Shaping a nanobody against a bacterial polymer-forming cytoskeletal protein

A leucine stood out on the C-terminal helix of the target, a polymer-forming cytoskeletal protein from bacteria: in the starting model, the nanobody's CDR1, CDR3 and framework all met it. The rest of the site ran along that helix and across several strands.

Target sequence: MADKRADGDIIAFLGRGTEFDGKLIIKGSIRIDGEFKGEILGSGTLIIGEGANVEADIAVDNLLIFGGVKGNCHIGERVEICSTGKLVGNLKTPAFIVQEGATFDGDCQMGSKTARESLEEG

Starting nanobody: QVQLQESGGGLVEAGGSLRLSCLGSGLLTSYIIVGWFRQAPGKEREFVASIEIFTGITNYADSVKGRFTISRDNAKNTVYLQMSSLKPEDTAVYYCAGKRVGRRSVWGQGTQVTVSS

The two are predicted to dock like this:
């Protein structure tokens, strides 16, 4: 499972055919190839594999999307929607890459949003 | 309804120290940013300090840099504001605020800090 597109070692893998509903707190790299509903919070890199269906609010440093994501994302460093990926929802991130073929349906707020501004948004 | 609760305010002489506490259900597991704001009588609420819960990155208003420290204690599910070298202009009601992804921020009721000259 050496993925040349992943940063660092994967510390957990939710395989195809799995289904989770809850809160996932991460420190490091995690790959989800199954179904997930709920919240994904932490630091590190989240990889949504092709065929995955994730309906969650997400806060991580780096988000790499090959599958489907629906929800609000607050990303600390970088989001990339790869050619097979789809994101539906609102995204806050300093860096946003959308590959040819990717789908994004929502709003993206880019630029440096301070913690103060995030707290004051209500 | 989720609530945050501040404590640790009081009366202190200039040059003194206080530690404020912010406690809330899931404070260190459900929130991505926690911060402190303050409001003096007749003034706008102003930012004091914040901590990003999962990265540990902190930020401070210029007026408090070097004097105030924000930190967290995972065992007690608490965020602290350590205030040192207090000045009369630090007198205010101090509020804890927390941000969750895709939701409005949650605010506490405030704790009064009074710095006498």
């Amino acid at each position: 499972m050496a993925d040349k597109r992943a940063d660092g070692d994967i510390i957990a893998f939710l395989g195809r055919g799995t289904e989770f509903d809850g809160k996932l707190i991460i420190k490091g790299s995690i790959r989800i190839d199954g179904e997930f509903k709920g919240e994904i919070l932490g630091s590190g890199t989240l990889i949504i594999g092709e065929g995955a269906n994730v309906e969650a609010d997400i806060a991580v440093d780096n988000l790499l999307i090959f599958g489907g994501v629906k929800g609000n994302c607050h990303i600390g460093e970088r989001v990339e929607i790869c050619s097979t990926g789809k994101l539906v929802g609102n995204l806050k991130t300093p860096a946003f890459i959308v590959q040819e073929g990717a789908t994004f349906d929502g709003d993206c707020q880019m630029g440096s949003k301070t913690a103060r501004e995030s707290l004051e948004e209500g | 309804q989720v609530q945050l609760q501040e404590s640790g305010g009081g009366l202190v002489e200039a040059g003194g120290s206080l530690r404020l506490s912010c406690l809330g259900s899931g404070l260190l597991t459900s929130y991505i940013i926690v911060g402190w704001f303050r409001q003096a009588p007749g003034k706008e609420r102003e930012f004091v300090a914040s901590i990003e819960i999962f990265t540990g990155i902190t930020n401070y208003a210029d007026s408090v840099k070097g004097r105030f420290t924000i930190s967290r204690d995972n065992a007690k599910n608490t965020v602290y504001l350590q205030m040192s070298s207090l000045k009369p202009e630090d007198t205010a009601v101090y509020y804890c605020a927390g941000k969750r992804v895709g939701r409005r921020s949650v605010w506490g009721q405030g704790t009064q800090v009074t710095v006498s000259s």

Nothing was measured in a lab; the structures were predicted, and each effect was judged from the computed interface. Numbering is sequential along each chain, with no antibody scheme. Substitutions were always in the binder, each made on the best design so far, called the reference.

1. V101F was strongly disfavored by the calculation. This CDR3 valine had rested against target strand residues D57, N72 and H74, and with phenylalanine no reliable complex emerged. The ring was probably too bulky for the spot.

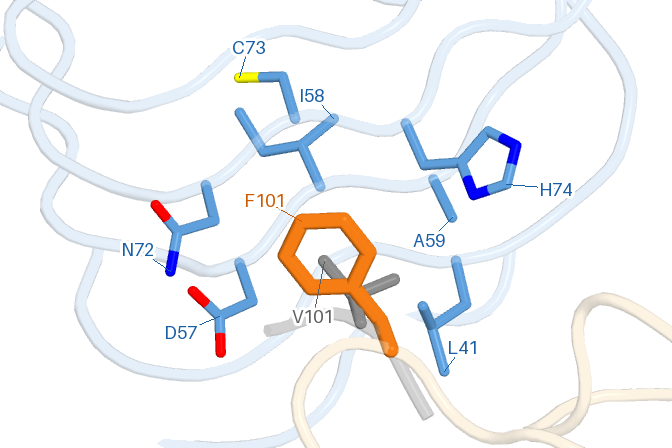
V101F, with the old side chain gray, the new one orange and target residues, including D57, N72 and H74, blue. These views use one predicted model apiece and draw its polar contacts as dashes; only those that persist from model to model count as bonds in the text.

2. I32S, in CDR1, came out far behind in the prediction. The isoleucine had leaned on target H74, whereas the serine variant could not be placed with confidence. A small polar group presumably could not replace that nonpolar contact.

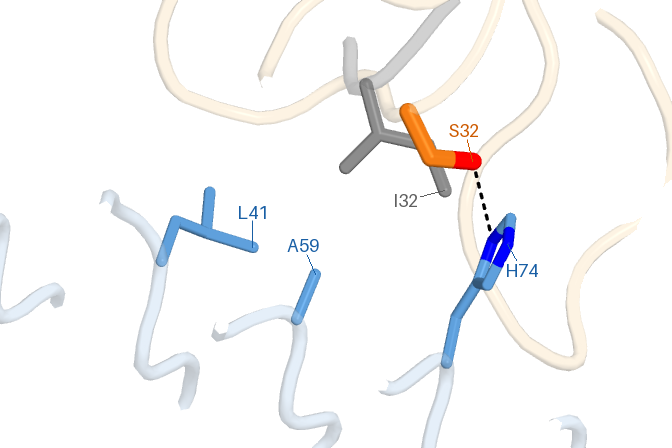
I32S beside target L41, A59 and H74.

3. G35S also fell far behind. The CDR1 glycine had only grazed target L119, yet adding a side chain left the binding mode uncertain. The contacts did not explain this, though tight space or a backbone preference for glycine might.

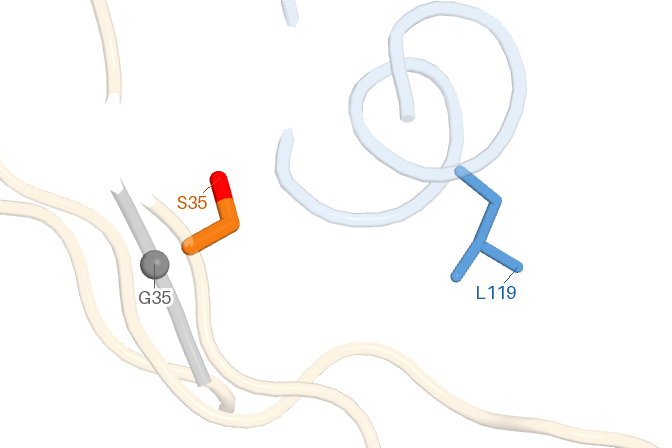
G35S with target L119.

4. V101M was heavily disfavored. Valine's fit against target D57, N72 and H74 gave way to an uncertain arrangement. Since flexible methionine fared like rigid phenylalanine, the likely problem was size.

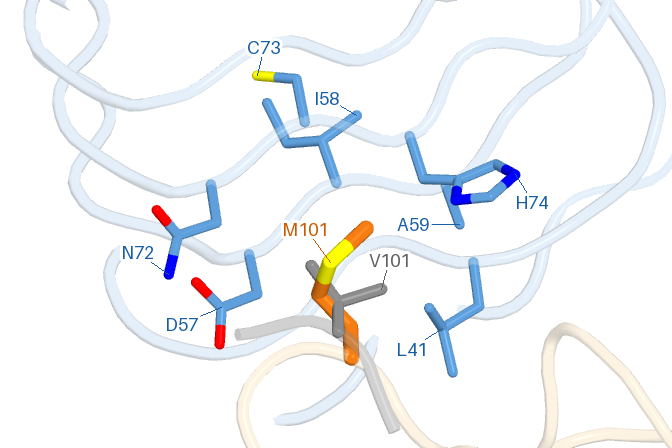
V101M among target residues including D57, N72 and H74.

5. G98Y, in CDR3, came out behind. The glycine had sat at the edge of contact with target L119. A tyrosine could in principle cover a leucine, but no dependable complex was predicted, perhaps because the ring lacked room.

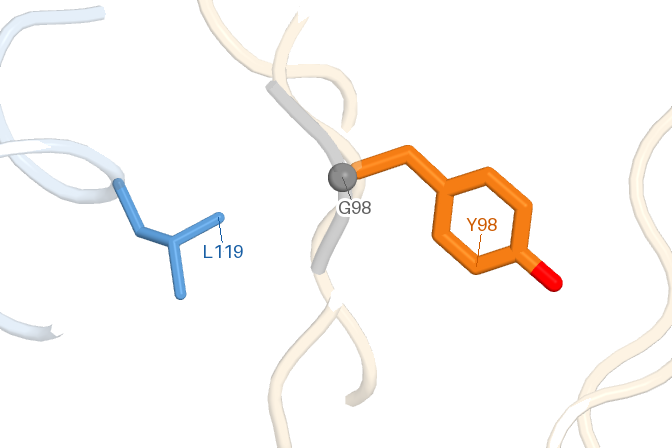
G98Y with target L119.

6. F54M with S105I was strongly disfavored. In CDR2, F54 had covered target I25, L41 and G42, while S105 in CDR3 had hydrogen-bonded to the backbone of target L119. The pair removed both ring and hydroxyl and yielded no trustworthy placement; either loss could have been responsible.

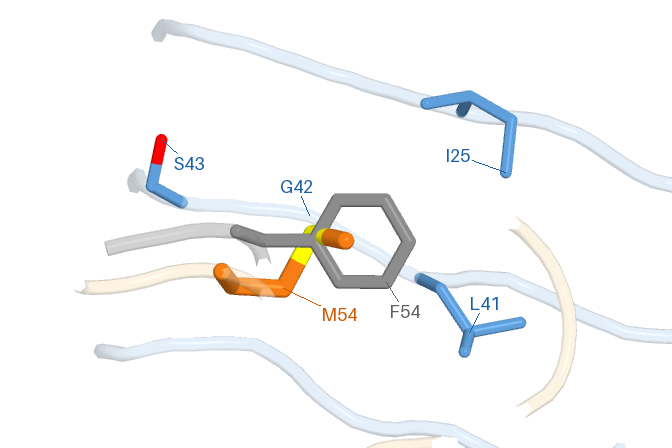
F54M beside target I25, L41, G42 and S43.

7. R104N came out about level, so the starting design remained the reference. Both side chains at this CDR3 position touched target G122, and binder S105 gained a backbone-to-backbone hydrogen bond to that residue. Contacts with the target's last residue may have counted for little because chain ends tend to be mobile.

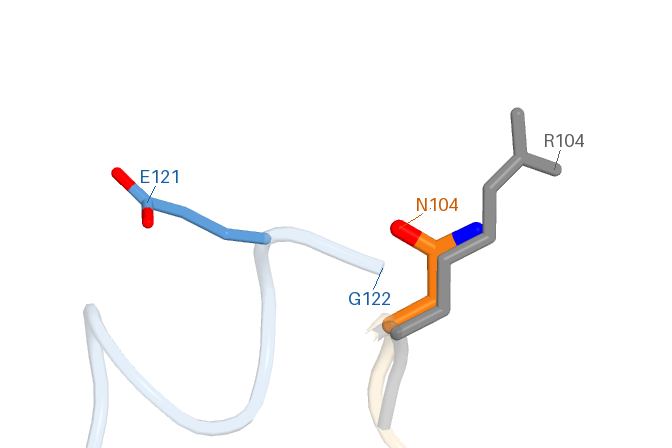
R104N near target E121 and G122.

8. I33F with K99Y was favored by the calculation and became the reference. In CDR1, F33 kept isoleucine's contacts with target A115 and L119 and added H74 and S118, spanning helix and strand. In CDR3, K99 had put a positive charge near target K92; tyrosine instead hydrogen-bonded to that lysine and lay against S118 and L119. Binder S105 also picked up target G122. Fuller packing and relief of repulsion were both plausible causes, and this variant could not separate them.

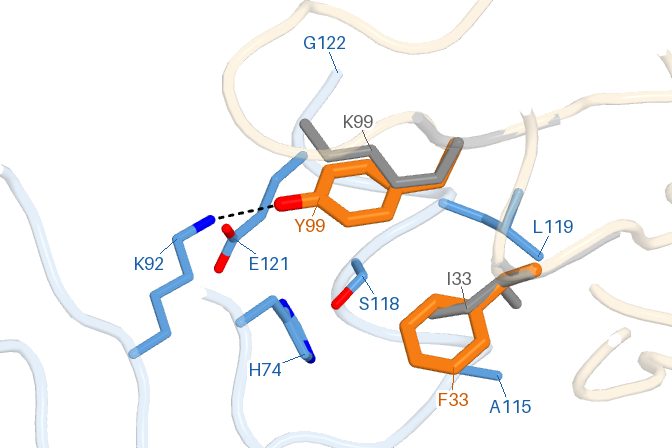
I33F and K99Y with target residues including H74, K92, A115, S118 and L119.

9. V101I trailed the new reference. Isoleucine retained valine's contacts with target D57, N72, C73 and H74 and reached I58 and A59 too, while binder S105 lost touch with target G122. Every larger residue tried here had fallen behind, so the extra contacts probably reflected crowding.

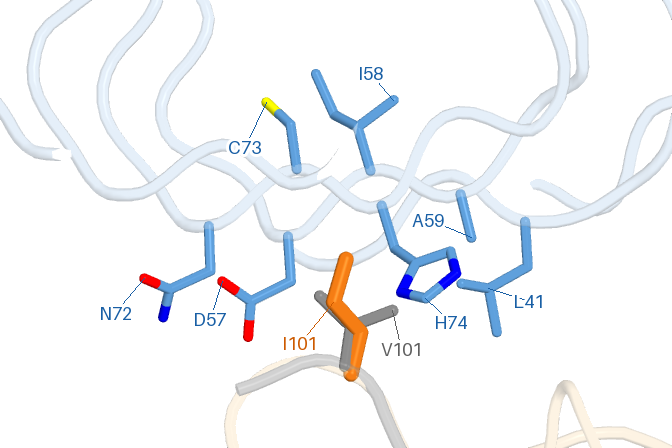
V101I against target residues including D57, I58, A59, N72 and H74.

10. Y99R was disfavored. Arginine formed a salt bridge with target E121 and a hydrogen bond to the S118 backbone, but replaced tyrosine's bond to target K92 with a nearby like charge. Elsewhere, binder T29 gained a hydrogen bond to target K23, binder I32 left target A59, and binder S105 lost its bond to the target S118 backbone. The salt bridge apparently did not make up for the repulsion and lost packing.

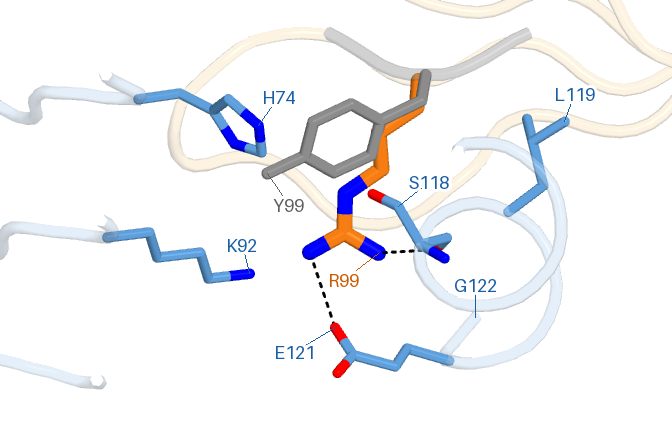
Y99R near target K92, S118, L119 and E121.

11. S50T came out ahead and was carried forward alongside F33 and Y99. The CDR2 serine had only brushed target A115, R116 and L119, whereas threonine settled against A115 and R116. Its added methyl group likely filled a small gap beside the helix. Binder R104 lost its contact with target G122.

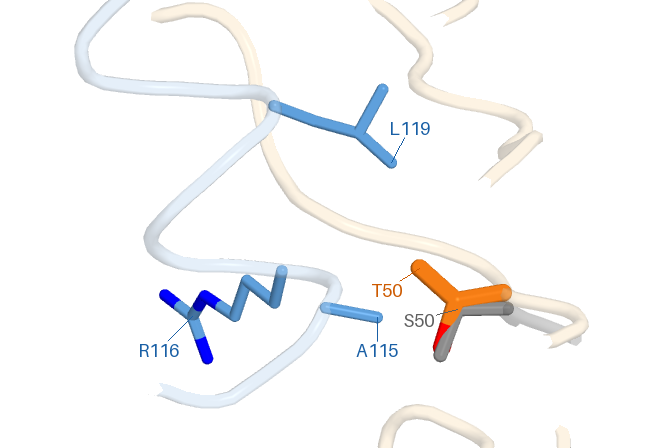
S50T beside target A115, R116 and L119.

12. G102D landed far behind the updated reference. This CDR3 glycine had made marginal contact with target N72, and the variant had no convincing docked position. Aspartate may have strained the loop or been repelled by nearby target D57, but the contacts could not establish either.

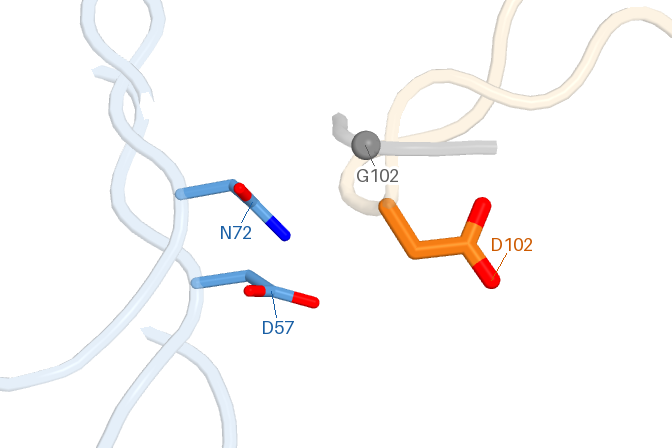
G102D laid onto the reference's pose, with target D57 and N72.

13. T29Q with F33Y, both in CDR1, was disfavored. T29 had made a backbone hydrogen bond to target K23 and rested on I25; glutamine merely skimmed those residues and L41. Y33 preserved phenylalanine's contacts and hydrogen-bonded to target H74, as binder Y99 now did too. The loosening at position 29 could explain the result, but so could the cost of burying a hydroxyl.

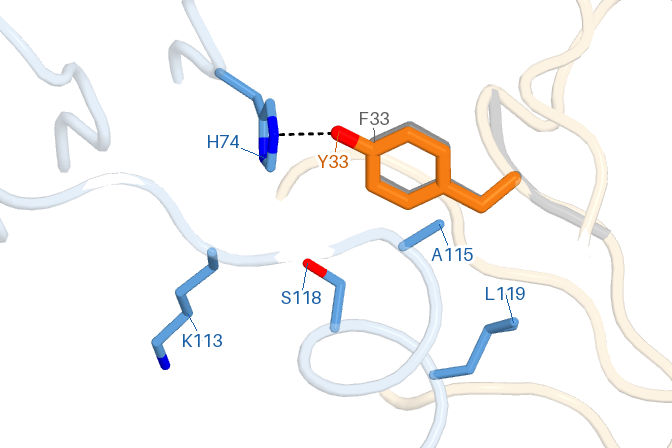
F33Y with target residues including H74, A115, S118 and L119.

14. T29I with F33W came out far behind. The reference had held target K23 and I25 through T29, and target H74 and the helix through F33; the variant could not be docked reliably. Tryptophan may have been too large, though the threonine's replacement could also have contributed.

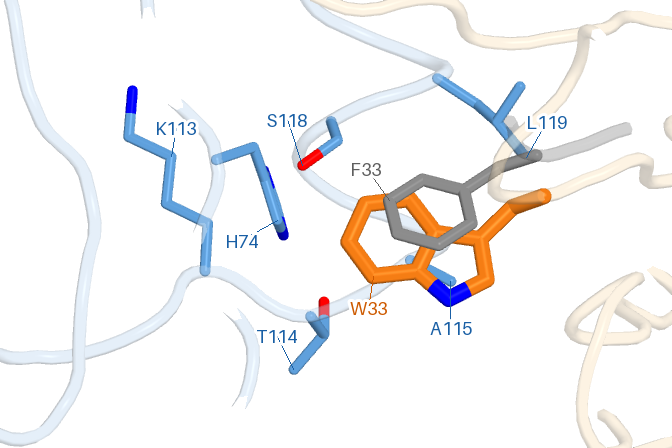
F33W with target residues including H74, K113, T114, A115 and L119.

15. I32L lost ground in the prediction. Leucine touched target A59 and H74 just as isoleucine had. However, binder T29 lost its backbone hydrogen bond to target K23 and binder S105 its bond to the target S118 backbone, while binder Y99 gained one to target H74. Taken with I32S, this suggested that isoleucine's shape mattered as well as its hydrophobicity.

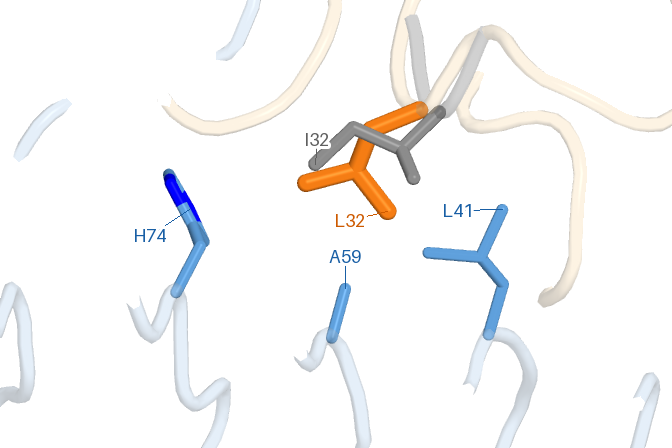
I32L beside target L41, A59 and H74.

16. Y99R, now on the reference carrying T50, was again disfavored. Arginine paired with target E121, bonded to the S118 backbone and this time kept contact with L119, while binder R104 regained target G122. It still traded the hydrogen bond to target K92 for a like charge, making that exchange a likely cause in both backgrounds.

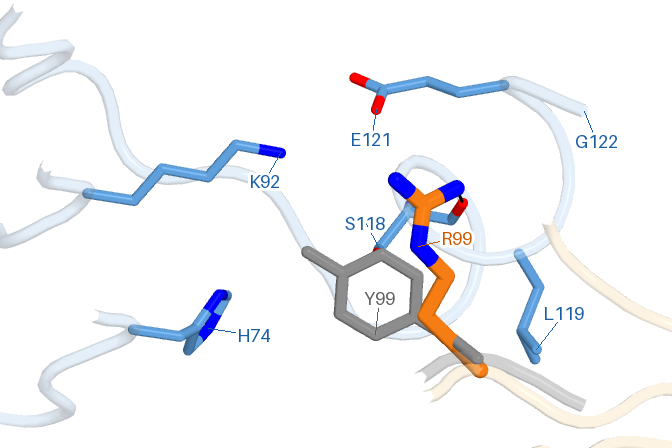
Y99R among target residues including K92, S118, L119 and E121.

17. S30G with F54A was strongly disfavored by the calculation. S30 in CDR1 had hydrogen-bonded to target K23, and F54 had lain across target I25, L41 and G42. Trimming both left no well-defined complex. Both variants lacking F54 fell far behind, hinting that the ring mattered, but each carried a second substitution.

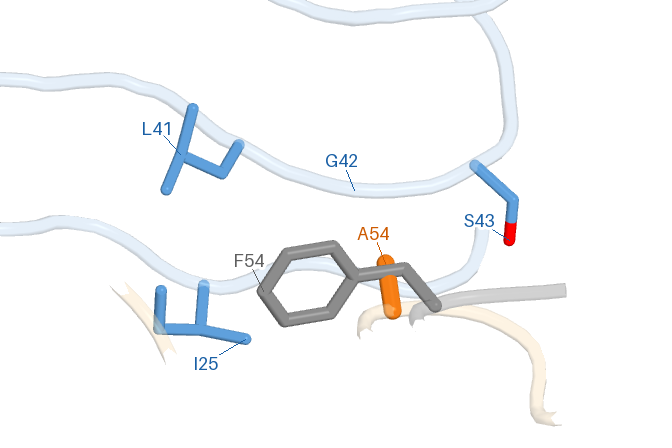
F54A beside target I25, L41, G42 and S43.

The best design overall was variant 11, carrying I33F, S50T and K99Y. It came out far ahead of the start in the prediction, and its interface was modelled with moderate confidence.

Final nanobody: QVQLQESGGGLVEAGGSLRLSCLGSGLLTSYIFVGWFRQAPGKEREFVATIEIFTGITNYADSVKGRFTISRDNAKNTVYLQMSSLKPEDTAVYYCAGYRVGRRSVWGQGTQVTVSS

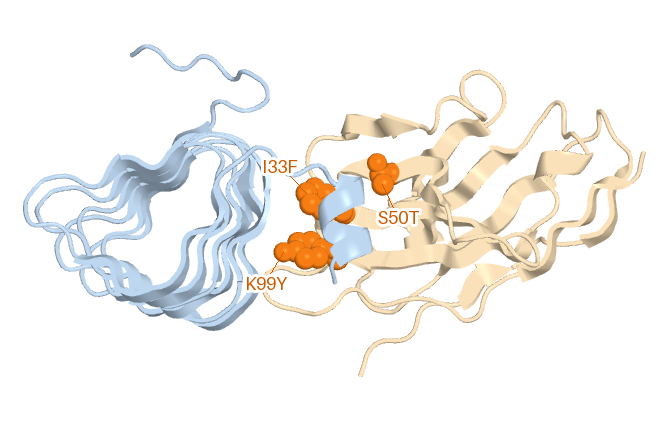
The whole final complex, with the target pale blue, the binder pale orange and the side chains changed by I33F, S50T and K99Y as orange spheres.

On the target's helix, the predictions favored aromatic residues around S118 and L119: phenylalanine at binder position 33, reaching across to target H74, and tyrosine at 99, offering target K92 an uncharged hydrogen-bond partner. These were favored as a pair, while threonine at 50, against target A115 and R116, helped as a single substitution. Binder framework residues F37 and F47 and the hydrogen bonds from S105 to the target backbone completed this side.

On the strands, the calculation preferred the existing beta-branched residues, isoleucine at binder position 32 and valine at 101. The favored binder also kept F54 over the target's I25 and L41, T29 and S30 bonded to target K23, and R100 in a salt bridge with target E39, although none of these was tested alone. The predictions argued against enlarging V101, placing a positive charge at 99, or replacing the glycines at 35, 98 and 102, at least with the residues tried.